# Fitting a minibinder to a polymer-forming cytoskeletal protein

A glycine, with nothing to offer but its backbone, sat in the target strand that our starting binder lay against. The target was a polymer-forming cytoskeletal protein from Chloroflexota, and the binder was a 93-residue minibinder.

Target sequence: MFTSRKPDPWQRAATAQTVLAAQSSFNGTLRVEGSVRIEGACAGAVHATATIFVGSQAQVTATLQAQQVLIAGTVRANVQAQVVGLLSGAQVFGNITTREFSSEEDSSFQGELLLLE

Starting binder: SSESESDYVPVVTIDFFDKDGIPLPPSVVKIPRKVLKNPKRLKRALKILRKIARNNKAGFIFRLSDEISEEVFEKNRKKEPDIFYVKESQVNQ

Predicted complex (target, then binder):
């Protein structure tokens, strides 16, 4: 246990049990108990019970469903989660369904946002 | 909550424009119809929309649903005088 643990979503992304590497390409349905970190190309569908992290170099055309989805890369698909966060550099084209939405500067979103109660 | 899609209404459409005034794809936020009666929830939705608009780094206007009360419309327009707010009925012939 090292330094102070201020919340850093990418520090938590490093502990994800499933990683799609930057030079990899995946097309299919992925279902994970836990978290997924996507660094490469991903199409189809991804379902995680915890968090999906989309890395800054990732190109995702897969539908994403999780408790939390944190995006720093490019997503062209629908996203469903209780919490969706767009980090700096994120580009999302599609529909987002979420209870909580946040976005950092230099992120962009085009599409429909459905805010659940 | 498993509410029908008719229970969700567009609140605001953000019409984006490039530097030459050419329309870009818009963005829309939908909320539950009952949230229109809750000023704190509506204020939060509008705050999210303003941030989405500023983040896209393009010219924009806000088109507010006619289901938003005149009081809310005028209050937001006065708070943000640099943002052009129009009602949906003023755009849709």
């Amino acid at each position: 246990m090292f330094t102070s643990r201020k919340p850093d979503p990418w520090q938590r992304a490093a502990t994800a049990q499933t990683v799609l590497a930057a030079q990899s390409s995946f097309n299919g349905t992925l279902r994970v108990e836990g978290s997924v970190r996507i660094e490469g190309a991903c199409a189809g569908a991804v379902h995680a019970t915890a968090t999906i992290f989309v890395g800054s170099q990732a190109q995702v055309t897969a539908t994403l469903q999780a408790q939390q989805v944190l995006i720093a890369g490019t997503v062209r698909a629908n996203v469903q989660a209780q919490v969706v966060g767009l980090l700096s550099g994120a580009q999302v084209f599609g529909n987002i369904t979420t209870r909580e939405f946040s976005s950092e500067e230099d992120s962009s979103f085009q599409g429909e946002l459905l805010l659940l109660e | 909550s498993s509410e029908s899609e008719s229970d969700y209404v567009p609140v605001v459409t953000i019409d984006f424009f490039d530097k030459d005034g050419i329309p870009l794809p818009p963005s829309v936020v939908k909320i539950p119809r009952k949230v229109l009666k809750n000023p704190k929830r509506l204020k939060r939705a509008l705050k999210i929309l303003r941030k989405i608009a500023r983040n896209n780094k393009a010219g924009f206007i806000f088109r507010l649903s006619d289901e938003i009360s005149e009081e809310v419309f005028e209050k937001n327009r006065k708070k943000e005088p640099d943002i052009f707010y129009v009602k949906e009925s003023q755009v849709n012939q």

Every structure here was predicted, and every effect on binding was read from computed interface scores rather than measured.

The binder's second strand paired with that glycine, G111, and with target L113 and L115, while its second helix covered target F101 and F109. Residues numbered 99 and above belong to the target, and all lower numbers refer to the binder. Each round made one mutation in the working design, the best one up to that point.

## Round 1: V35→L

V35, in a binder loop, only grazed target E117. With leucine there, the design ranked better. L35 rested against E117, probably thanks to its longer reach, and it joined the working design.

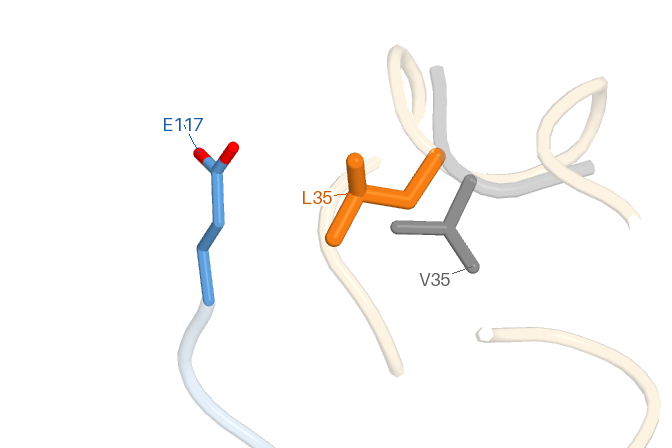
V35→L beside target E117, with the old side chain gray, the new one orange and the target blue. Each close-up shows one of several predicted models, with close polar atoms joined by dashes; the text counts only contacts that most of the models share.

## Round 2: N55→D

On the helix, N55 hydrogen-bonded to target S103 and the backbone of E104, and leaned on E105. Aspartate made predicted binding weaker, so N55 stayed. D55 merely brushed those residues and S107. It likely suffered from losing a hydrogen-bond donor and bringing negative charge to an acidic stretch.

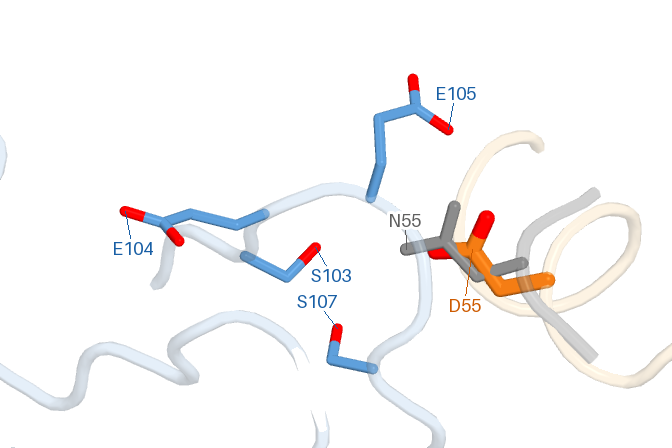
N55→D with target S103, E104, E105 and S107.

## Round 3: K30→R

K30, on the pairing strand, formed a salt bridge with target E112, touched L114 and made backbone hydrogen bonds with L113 and L115. Arginine ranked about the same and was not adopted. It kept everything but the salt bridge, suggesting that this charge pair was dispensable.

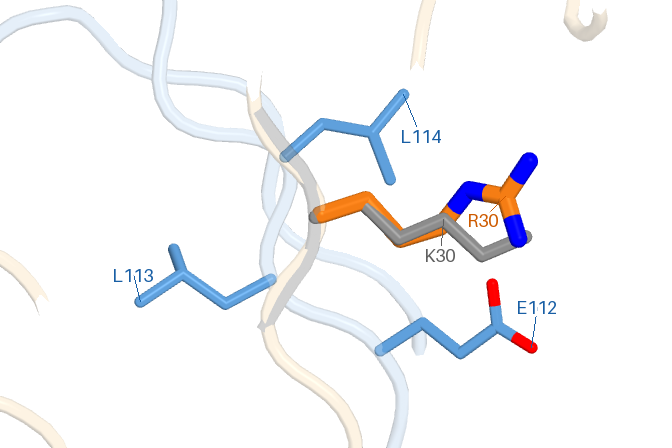
K30→R with target E112, L113 and L114.

## Round 4: I52→V

From the helix, I52 pressed against target F101 and F109. Shortening it to valine left predicted affinity about level, and isoleucine remained. V52 hardly reached the rings. Elsewhere, V29 and I31 lost contact with target L115, while R41 bonded to its backbone and I48 met L113, so gains may have offset losses.

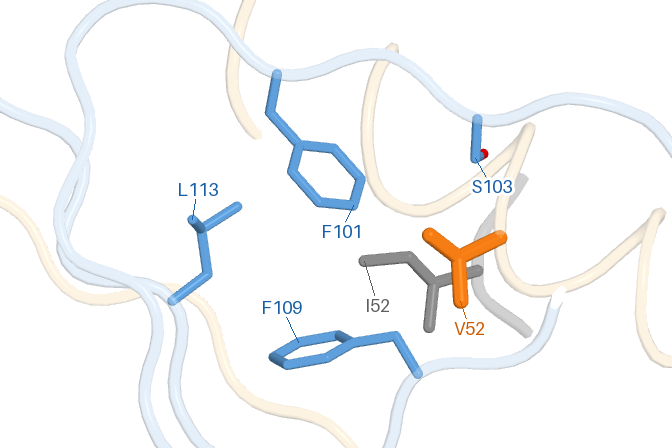
I52→V with target F101, S103, F109 and L113.

## Round 5: K30→W

K30, still bridging to target E112 and touching L114, now became tryptophan. The score hardly distinguished the two, and lysine stayed. W30 lay against E112 and L114, hydrogen-bonded to E112 and preserved the backbone pairing. That pairing, shared by lysine, arginine and tryptophan, seemed to matter more than the side chain.

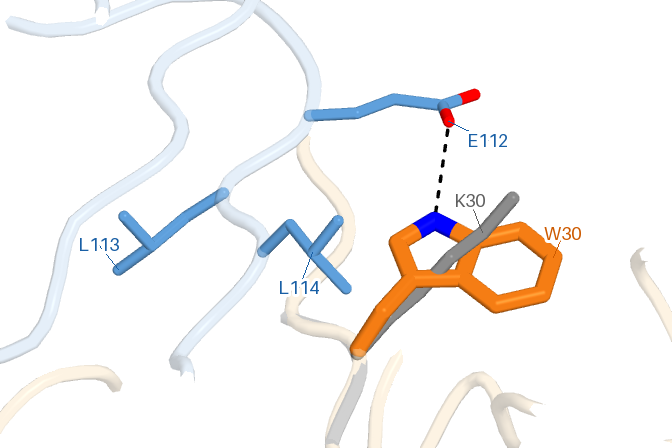
K30→W with target E112, L113 and L114.

## Round 6: R41→W

In the working design, helix residue R41 only skimmed target L116 and E117. Predicted binding was essentially unchanged with tryptophan, which was not kept. W41 settled against L115, L116 and E117, but S27 and N56 lost their hydrogen bonds to the target backbone, perhaps cancelling the benefit.

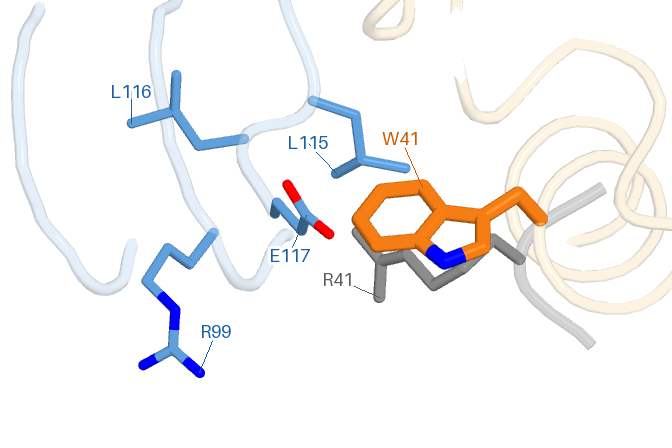
R41→W with target R99, L115, L116 and E117.

## Round 7: I48→L

I48 sat on the helix against target F101 and L115. Its isomer leucine was inferior by the score and was dropped. L48 touched the same residues, so the contacts did not explain the loss. Isoleucine's branching may simply have fitted better.

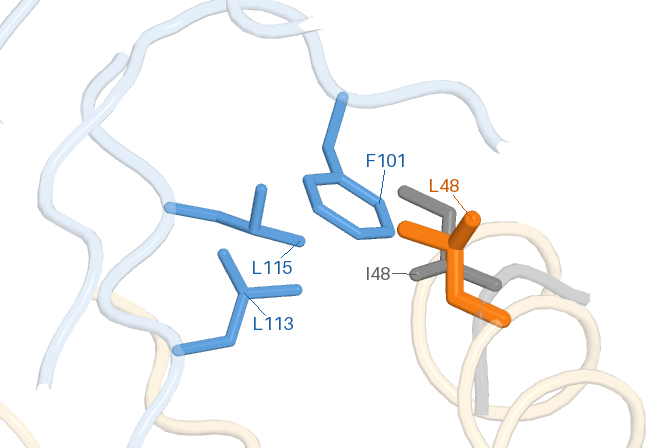
I48→L with target F101, L113 and L115.

## Round 8: N56→G

Just past the helix, N56 hydrogen-bonded to the backbone of target F109. Glycine was predicted to destabilize the complex, and N56 was retained. G56 made only faint contact with S107, while I52 lost F109 and S27 traded its bond to G111 for contact with F109. Removing the side chain probably freed an anchor and loosened the loop.

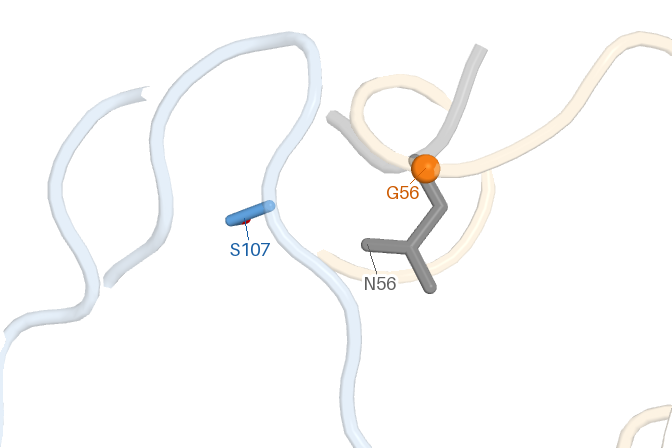
N56→G near target S107, with the old binder laid onto the new pose.

## Round 9: N55→K

N55, with its hydrogen bonds to target S103 and E104, was next exchanged for lysine. This mutation ranked worse and was discarded. K55 lay against E105 without those bonds, and N56 lost its bond to F109. Since either charge did harm, the likely requirement was asparagine's hydrogen-bonding geometry.

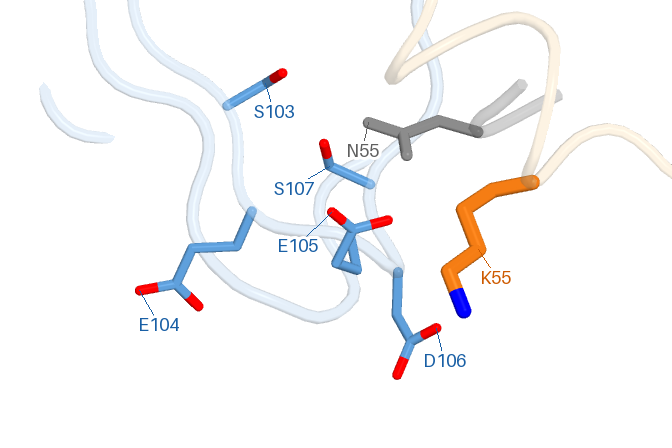
N55→K with target S103, E104, E105, D106 and S107.

## Round 10: R41→V

R41, in light contact with target L116 and E117, became valine. Predicted affinity was far lower, so arginine stayed. V41 had no lasting target contact, the binder shifted, and S27 and N56 lost their bonds to the target backbone. Tryptophan had lost those bonds without penalty, so valine's short reach or poor fit to a helix seemed the likelier cause.

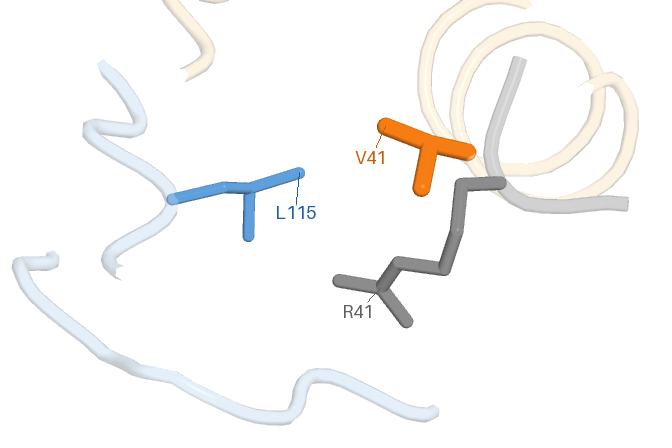
R41→V near target L115, with the old binder laid onto the new pose.

## Round 11: V28→K

V28 paired through its backbone with target G111 and L113. Lysine ranked far worse and was rejected. The variant could not be placed reliably on the target, leaving its contacts unknown. A long, charged side chain may have disturbed a pairing that strand-favoring valine supported.

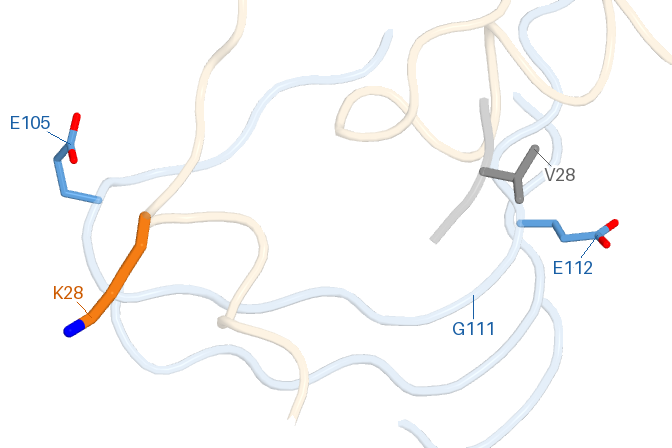
V28→K with target E105, G111 and E112, the variant laid onto the earlier design's pose.

## Round 12: S27→A

One position earlier, S27 hydrogen-bonded to the backbone of target G111. Alanine made predicted binding stronger. A27 nestled against F109, and neighboring P26 gained a backbone hydrogen bond with G111. A small nonpolar group apparently suited the aromatic ring, while G111 found another partner. The working design now carried A27 and L35.

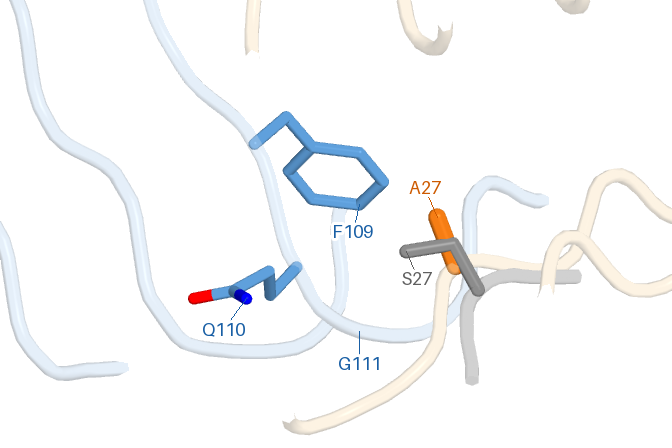
S27→A with target F109, Q110 and G111.

## Round 13: K51→Y

K51 reached from the helix to hydrogen-bond with the backbone of target S103. Tyrosine was far inferior by the score and went no further. Y51 scarcely met S103, and contacts were also lost between P25 and Q110, V29 and L115, and N56 and S108. The rigid ring probably could not stand in for lysine's flexible donor.

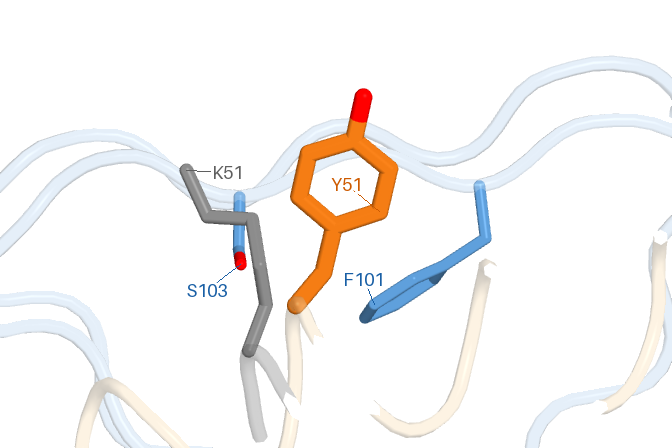
K51→Y with target F101 and S103.

## Round 14: R44→K

Also on the helix, R44 hydrogen-bonded to the backbone of target R99. Lysine left the ranking much as it was, and arginine remained. K44 instead formed a salt bridge with E100 and touched L115, apparently an even trade.

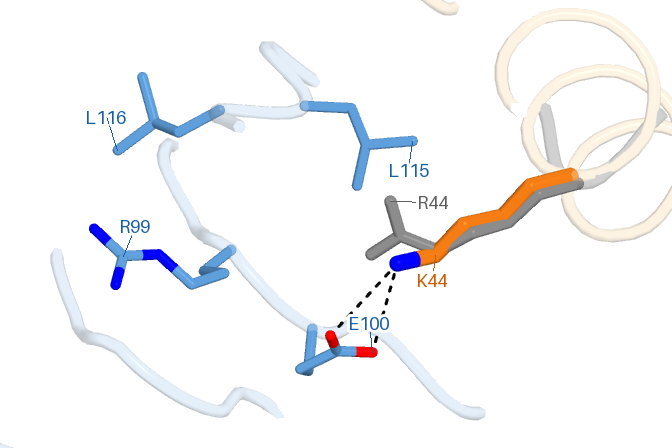
R44→K with target R99, E100, L115 and L116.

## Round 15: P32→Y

P32, on the pairing strand, lay against target E117. With tyrosine, predicted binding was far weaker, so proline stayed. The prediction gave no trustworthy arrangement of the complex, and thus no contacts to explain the loss. Proline's constrained backbone may have helped shape this end of the strand.

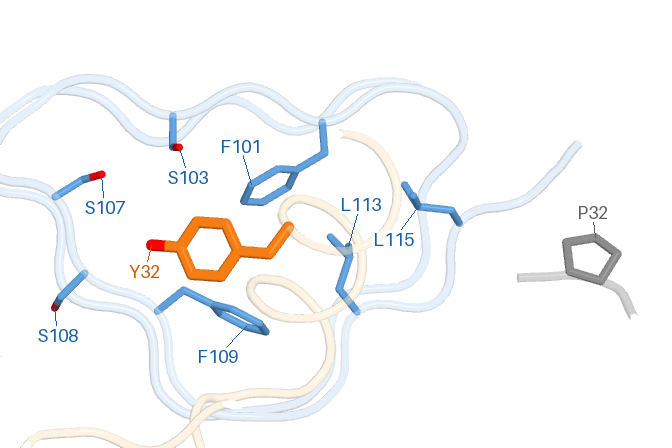
P32→Y with target F101, F109, L113 and L115 among the residues drawn, the variant laid onto the earlier design's pose.

## Round 16: L49→A

Helix residue L49 had no persistent contact with the target. Alanine ranked far better and entered the working design. A49 had no such contact either, so the effect was presumably indirect. A smaller side chain might have let the helix settle more favorably within the binder.

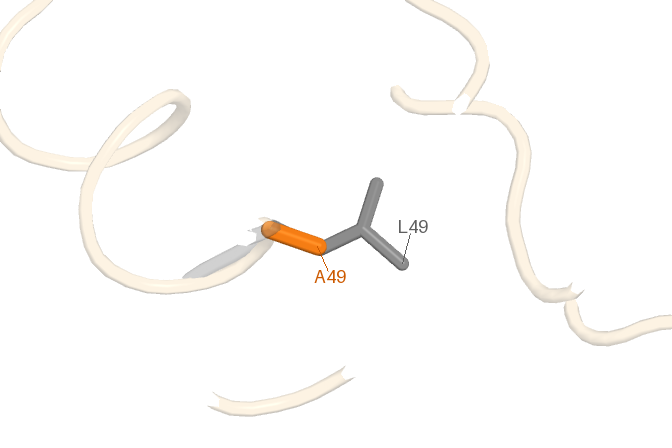
L49→A, with no target residue close enough to be drawn.

## What the target asked of a binder

The best design overall combined V35→L, S27→A and L49→A. It ranked far better than the start, and its interface was predicted with confidence.

Final binder: SSESESDYVPVVTIDFFDKDGIPLPPAVVKIPRKLLKNPKRLKRALKIARKIARNNKAGFIFRLSDEISEEVFEKNRKKEPDIFYVKESQVNQ

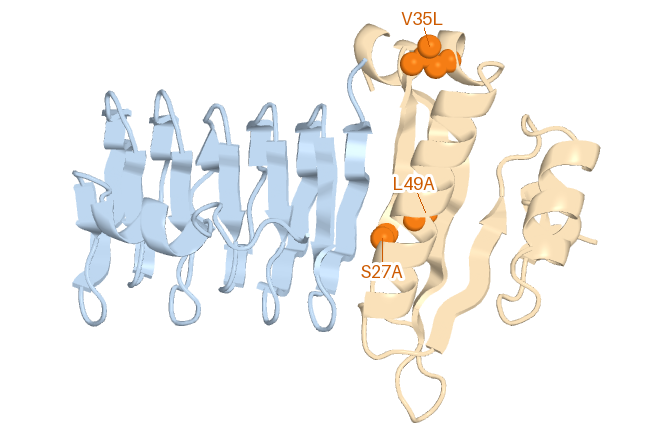
The whole final complex, with the target pale blue, the binder pale orange and side chains that differ from the start as orange spheres.

The predictions favored a binder strand paired with target G111, L113 and L115 through the backbones of V28 and K30. Position 30 accepted several long side chains, whereas position 27 did better with alanine against F109. Beyond the strand, leucine was preferred at 35.

Along the helix, they favored isoleucine at 48 and either isoleucine or valine at 52, facing the target's hydrophobic patch. K51, N55 and N56 supplied hydrogen bonds to target S103, E104 and F109. Position 41 called for a large side chain, 44 took arginine or lysine, and 49 did best small.

The changes to avoid, by these predictions, were lysine at 28, tyrosine at 32 or 51, valine at 41, leucine at 48, either charge at 55 and glycine at 56.